# Designing a minibinder for a Magnetospirillum aldolase

Target, aldolase from Magnetospirillum: MDGPATRHDAKFSHDQDRAFRARIRAVRALGQWAAGRLGLAGAEAESYARSLVETDFELPGDDDVIARLMADLPAGSVGAEEIRLKLLSLIAEEEAGS

Starting binder: NLARYLAPLPPEYREGIEAFTRRADEYAERLRAGGELSEEEVEDFLEIFEILIAFAKAQGPDLDPELAARIERYERLIAEVERRRAQ

Modelled complex:
Amino acid sequence: MDGPATRHDAKFSHDQDRAFRARIRAVRALGQWAAGRLGLAGAEAESYARSLVETDFELPGDDDVIARLMADLPAGSVGAEEIRLKLLSLIAEEEAGS
Amino acid sequence: NLARYLAPLPPEYREGIEAFTRRADEYAERLRAGGELSEEEVEDFLEIFEILIAFAKAQGPDLDPELAARIERYERLIAEVERRRAQ
């Protein structure tokens, strides 16, 4: 029976990489979702999604990404908690598909 | 100097960017040695490239020359891989 102390360094590094990749994919997907609500399409939607990933790198954490979307999206169209739940669901989806 | 840009990040992000860079360098070295990447590895390299570009842009308009050169190297290698697969 393998105990917790028998982990491989490569497996541990791969698990951290997978979780981080899932988050970045989720932030990109959140940006695409928001771009759709802004009426953006094609290259403009892709550019918006990439810029949200850039925001995440500037100030990691959910609050800055949420604050940006609250500022960009039409007033009253979505709430901050709705955005947070969407991000969480996207992260879960990406982790399941990893 | 990549370490300069990683120091202010939370450990999770720092470790992730370092792992991505290491893997991209492994892909790049294999390609320079005349090796090949699997379809899965090409997809991985493309995704890592996009993530590293986003990270570089977050650092501001005055990109570190070493980071810029690294990104440019990856771009050239990706273009070569795509040319080979289009045949």

Nothing here was measured in a lab: all structures and effects on binding are model predictions.

## Around target R21 and R25

Are the binder mutations E47W/I51W predicted to be positive, negative or null for affinity?

Result: Strongly negative, most likely. In the parent, the best design so far, binder E47 forms salt bridges with target R21 and R25, while binder I51 rests against target I24 and F57. The candidate cannot be placed reliably on the target. Lost charge pairing or tryptophan's bulk could be responsible.

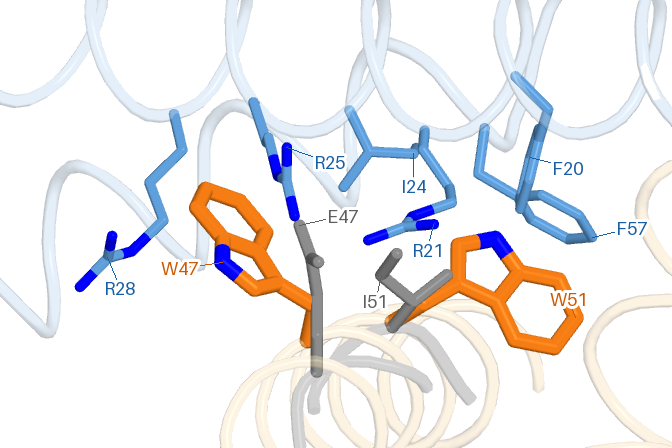
E47W/I51W near target R21, I24, R25 and F57, with old side chains gray, new ones orange and target residues blue. Here and below, any dashes link polar atoms that lie close in one sampled model; the description keeps to bonds found in a majority of the models.

Does E47H/K57Y weaken or strengthen the binder's modelled grip?

Result: It weakens the predicted grip greatly, leaving no dependable binding position. Histidine removes the negative charge facing target R21 and R25, and tyrosine replaces a lysine lying against target E54. Neither mutation can be blamed alone.

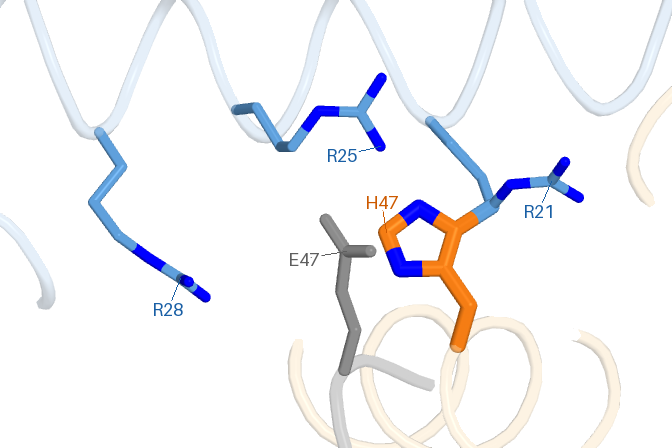
E47H beside target R21, R25 and R28.

Is it correct to say that D44E outperforms the parent in predicted binding?

Result: No, it is predicted to underperform. Binder E44 keeps the aspartate's salt bridge with target R21, but the longer side chain also approaches target D17. Repulsion between these acids may explain the loss.

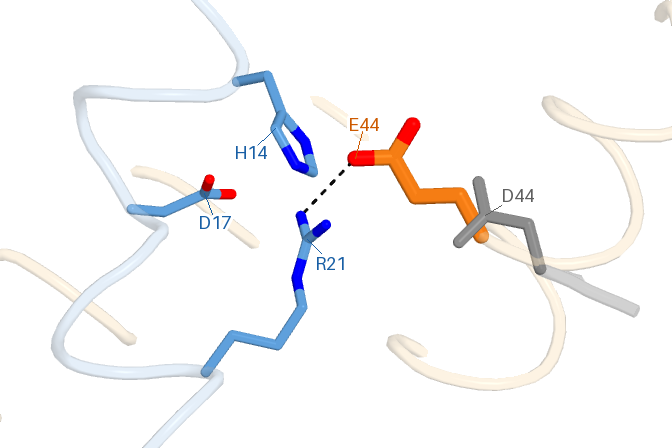
D44E with target H14, D17 and R21.

Is D44S expected to make the binder bind better?

Result: No, predicted binding is far worse, and the model settles on no clear arrangement. Serine is small and neutral and cannot form the salt bridge with target R21, which suggests that this pairing helps anchor the binder.

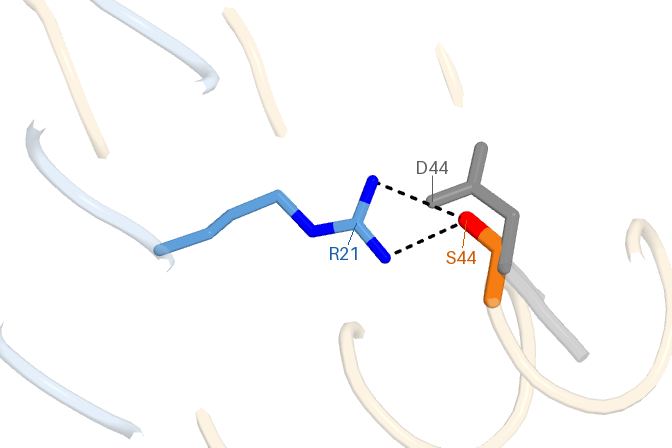
D44S beside target R21.

Does Y13A/D44L cost anything in computed binding?

Result: Yes, the predicted loss is large, and the complex becomes uncertain. Binder Y13 lies among target F20, F57 and P60 and hydrogen bonds to target R23 and D56, all beyond an alanine's likely reach. Leucine also removes the charge at binder position 44, so the tyrosine's share is unknown.

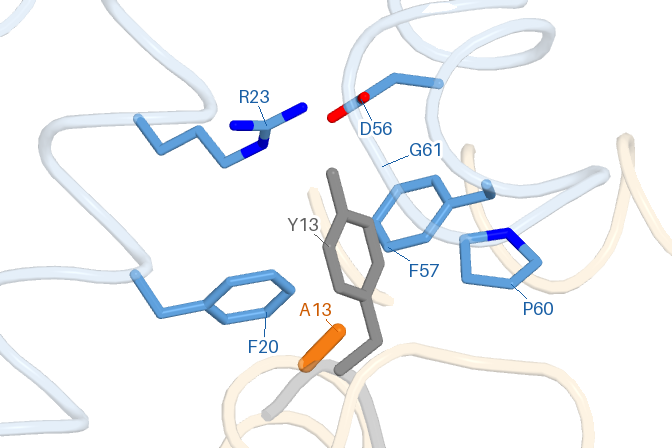
Y13A among target F20, R23, D56, F57 and P60.

## Target F20 and the charged edges

Should we expect G16F to leave binding intact, or change it?

Result: Predicted binding stays about intact. Binder G16 only grazes target F20, whereas phenylalanine meets target Q16, D17 and F20. However, binder Y13 loses its hydrogen bonds to target R23 and D56, so gain and loss may cancel. The parent keeps glycine.

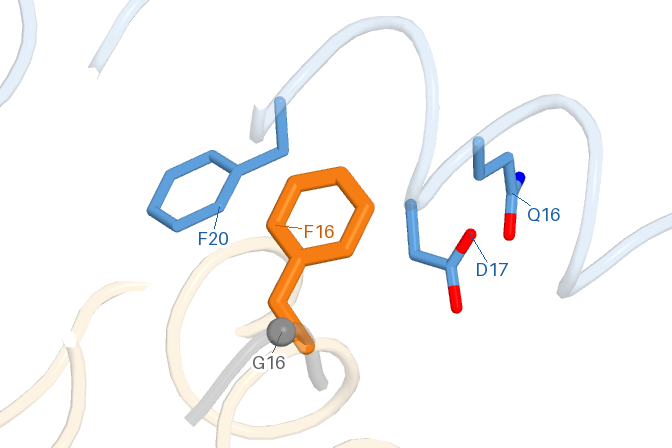
G16F against target Q16, D17 and F20.

How does the binder mutation F20K rate for predicted affinity: positive, negative or null?

Result: Very negative, most likely. The binder's phenylalanine sits against target D17, F20 and R21, and with lysine the model finds no convincing fit. A positive charge is probably unwelcome between a target ring and a target arginine.

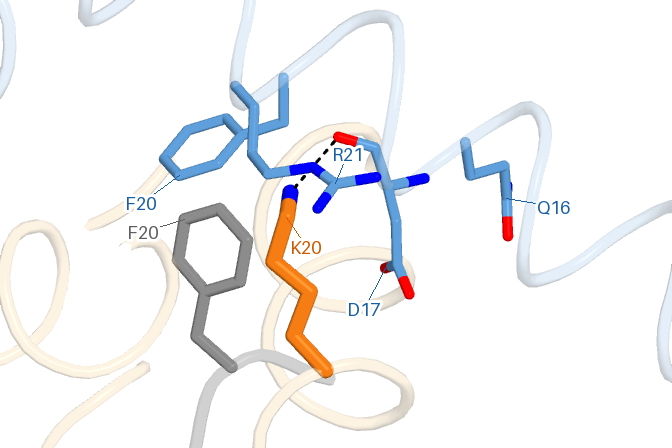
Binder F20K near target Q16, D17, F20 and R21.

Would Y5Q/K57R loosen or tighten the computed hold on the target?

Result: It tightens the predicted hold, and this candidate becomes the parent. Binder position 5, in helix 1, makes no lasting target contact with either residue. Binder R57 keeps the lysine's contact with target E54 and adds a salt bridge, though it nears the like charge of target R50. The bridge may help, but the mutations are not tested separately.

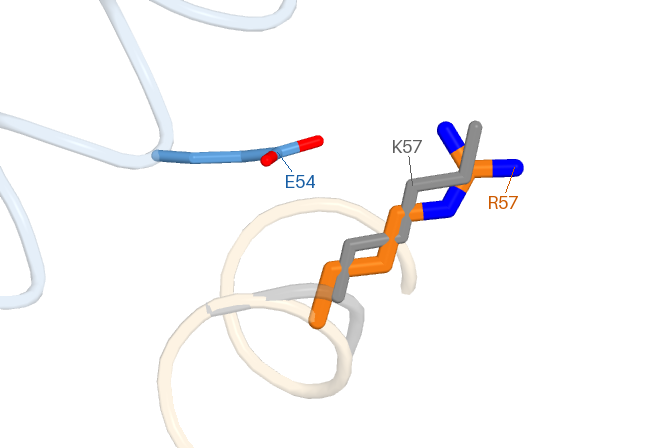
K57R beside target E54.

Is it fair to say that binder F20L beats the parent in modelled binding?

Result: Yes, it is predicted to do better and is carried forward. Leucine touches the same target D17, F20 and R21, while binder E47 stops pressing against target R21 but keeps the salt bridge. The contacts do not explain the gain; a smaller hydrophobic side chain may simply fit more easily.

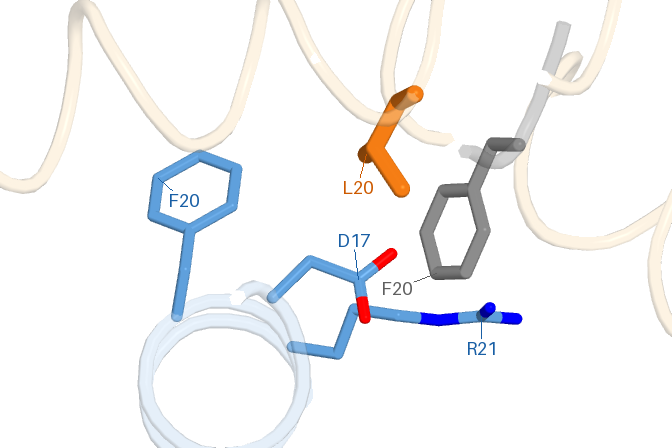
Binder F20L against target D17, F20 and R21.

Does G16H/E47Q improve predicted binding?

Result: No, the candidate is predicted to bind far worse. Binder H16 reaches target Q16 and F20, while binder Q47 offers target R21 and R25 hydrogen bonds in place of salt bridges. Binder Y13 and A58 also lose packing against target R23 and F57, respectively. The missing charge is a plausible cause, though histidine may contribute.

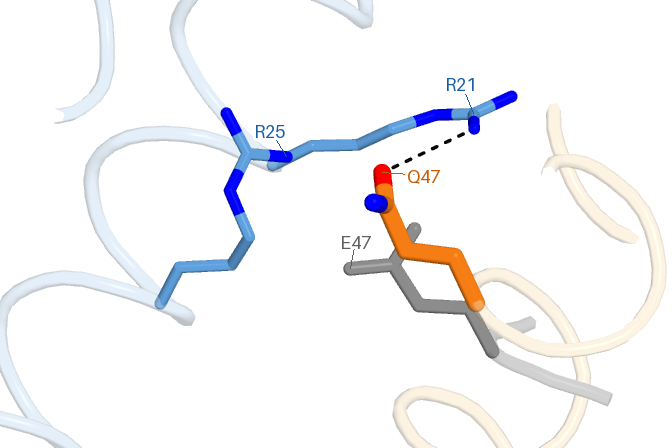
E47Q facing target R21 and R25.

Does E12L carry any cost in modelled binding?

Result: No, it gains predicted binding and joins the parent. Binder E12, in helix 2, hardly reaches target F20, whereas leucine settles against target A19 and F20. Covering this nonpolar surface seems to outweigh the packing lost between binder Y13 and target R23, and between binder I17 and target F57.

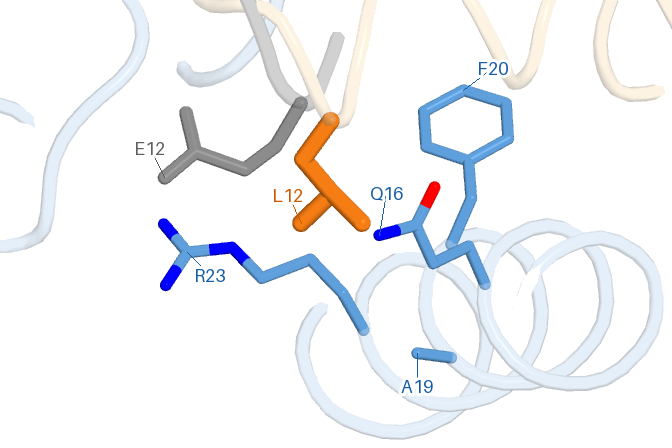
E12L near target Q16, A19, F20 and R23.

## The rim of the site

Is R57H expected to preserve binding or alter it?

Result: It roughly preserves predicted binding, and the parent keeps arginine. Binder H57 still lies against target E54, trading the salt bridge for a hydrogen bond and avoiding the like-charge encounter with target R50. The salt bridge therefore looks replaceable.

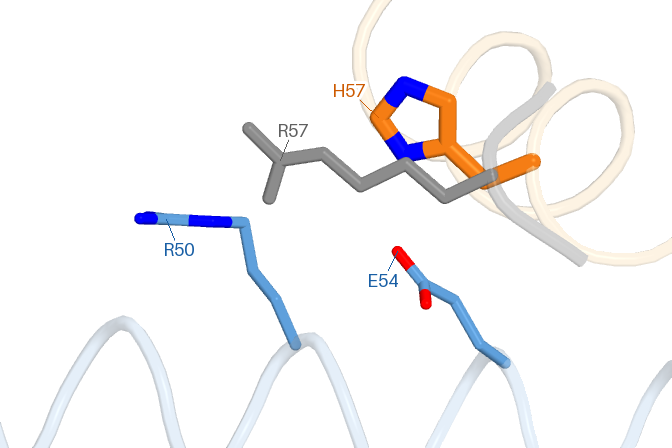
R57H with target R50 and E54.

Would you rate L12F as positive, negative or null for computed affinity?

Result: Null, most likely, so leucine stays. The ring retains contact with target A19 and F20 and extends to target R23. Elsewhere, binder Y13 gains a hydrogen bond to the backbone of target G61 and binder I17 regains target F57, but binder I51 leaves target F20. Either hydrophobic residue appears to serve.

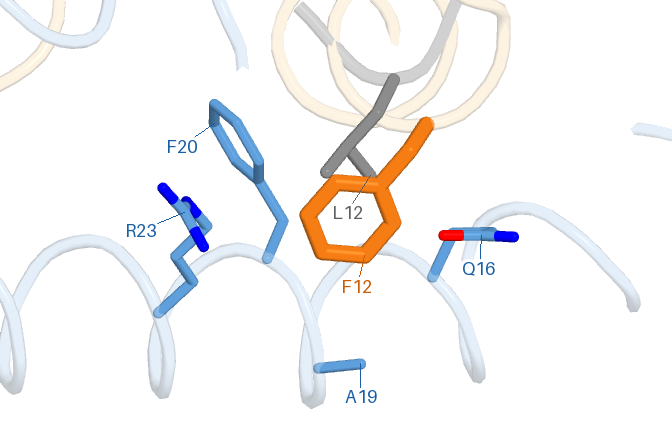
L12F near target Q16, A19, F20 and R23.

Does E50D weaken or strengthen the predicted grip?

Result: Neither; the modelled grip is essentially unchanged, and the mutation is not kept. Binder E50 only brushes target R50, while aspartate forms salt bridges with target R28 and R50. Such pairs may earn little at the rim, where water competes for the charges.

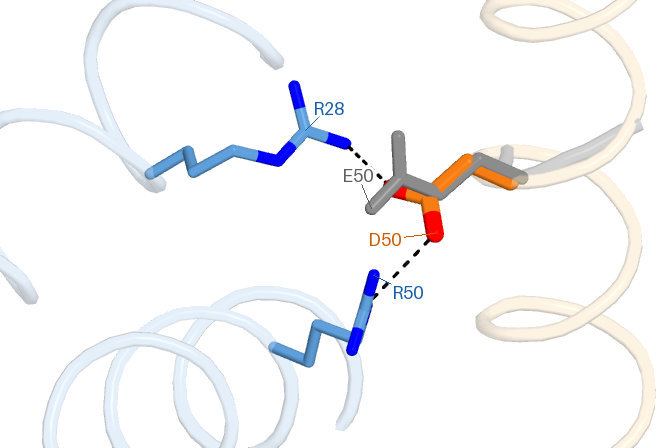
Binder E50D with target R28 and R50.

Can we say that P10I outperforms the parent in computed binding?

Result: No, it is predicted to fall short. Both residues touch target P60, and binder I17 even regains target F57, so the contacts give no explanation. Proline's rigidity may help shape this binder loop.

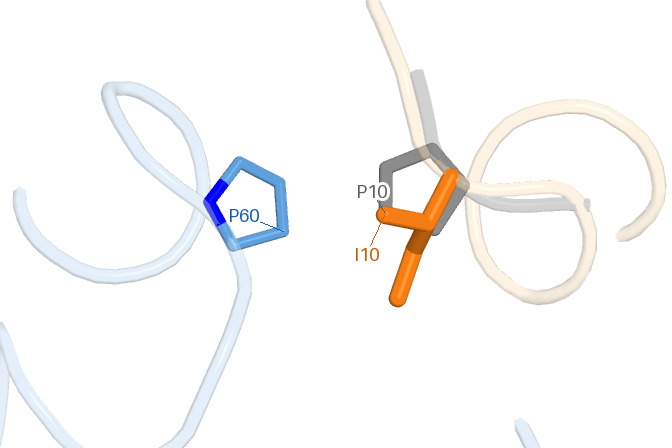
P10I against target P60.

## Along binder helix 3

Should I48Q/Q59E make the binder bind better?

Result: No, predicted binding is worse. Binder I48 lies against target R21, which glutamine scarcely reaches, and binder position 59 loses its faint contact with target F57. Binder L20 also loses contact with target F20 and R21. Looser packing is a likely cause, though neither mutation is isolated.

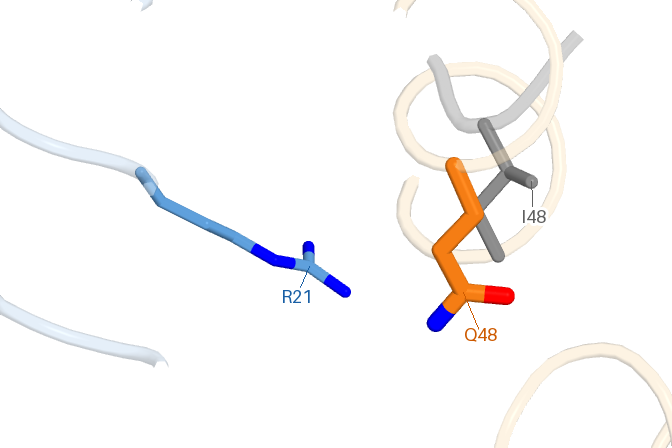
I48Q beside target R21.

Does R57P cost any predicted binding?

Result: Yes, a great deal in the model. Proline still touches target E54 but offers neither a salt bridge nor a side-chain hydrogen bond. It also tends to distort helices, which may be why distant contacts shift: binder L12 leaves target A19, and binder L20 leaves target R21.

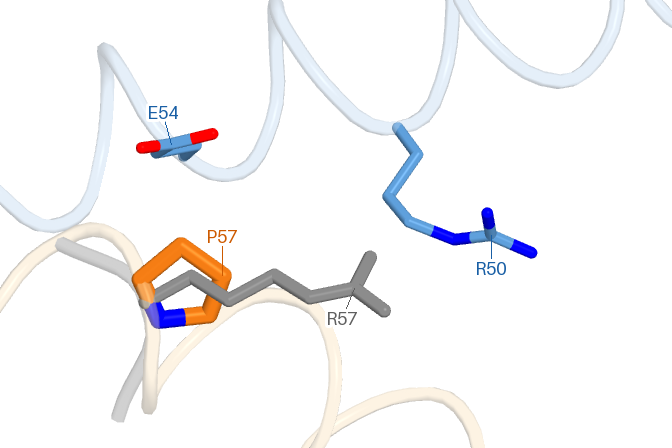
R57P near target R50 and E54.

Should we expect D44W to leave binding as it is, or change it?

Result: It changes predicted binding for the worse. Tryptophan lies against target R21 without the aspartate's salt bridge, and binder E47 loses its own bridge to that arginine. Packing seems an incomplete substitute for charge pairing here.

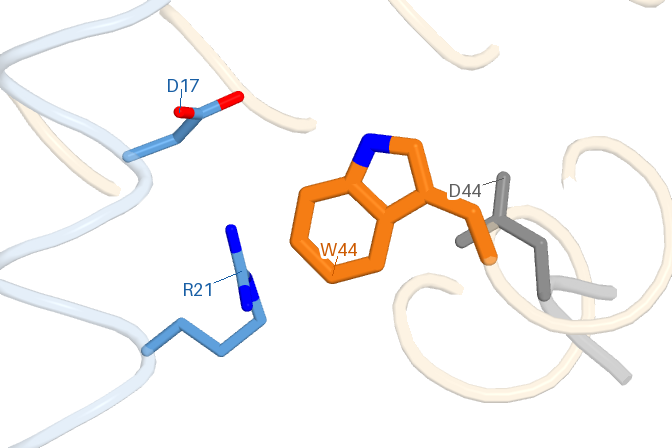
D44W with target D17 and R21.

## The whole interface

The best design carries Y5Q/E12L/F20L/K57R. It is predicted to bind far better than the starting binder, and its interface is modelled with confidence.

Final binder: NLARQLAPLPPLYREGIEALTRRADEYAERLRAGGELSEEEVEDFLEIFEILIAFARAQGPDLDPELAARIERYERLIAEVERRRAQ

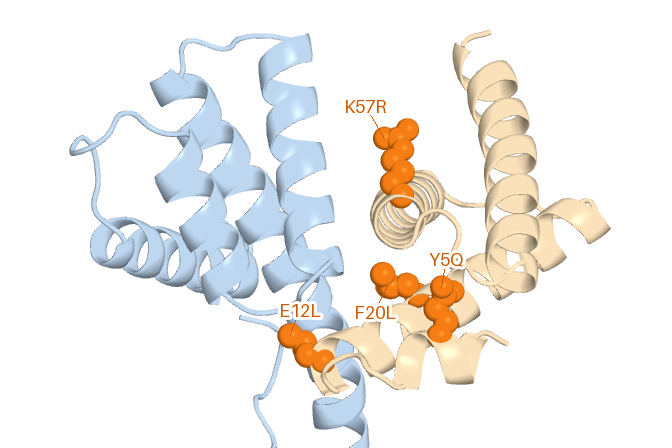
The final complex, with the target pale blue, the binder pale orange and side chains that differ from the start as orange spheres.

## What this target wants

The predictions favor hydrophobic cover over target A19, F20, I24 and F57. Leucine or phenylalanine suits binder position 12, and leucine does best of the residues tried at position 20. Binder I17, I51, A54, F55 and A58 complete this surface, with I48 against target R21. Binder Y13 adds both packing and hydrogen bonds, although it is never mutated alone.

They also favor acids facing target R21 and R25. Aspartate beats every alternative tried at binder position 44, even glutamate. Every candidate lacking binder E47 fares far worse, though each carries another mutation. At the rim, proline suits binder position 10, and arginine or histidine at position 57 gives target E54 a polar partner.

The models argue against lysine at binder position 20, proline at position 57, and removing the acids or bringing one close to target D17 from position 44. Extra contacts alone, as with G16F and E50D, need not improve predicted binding.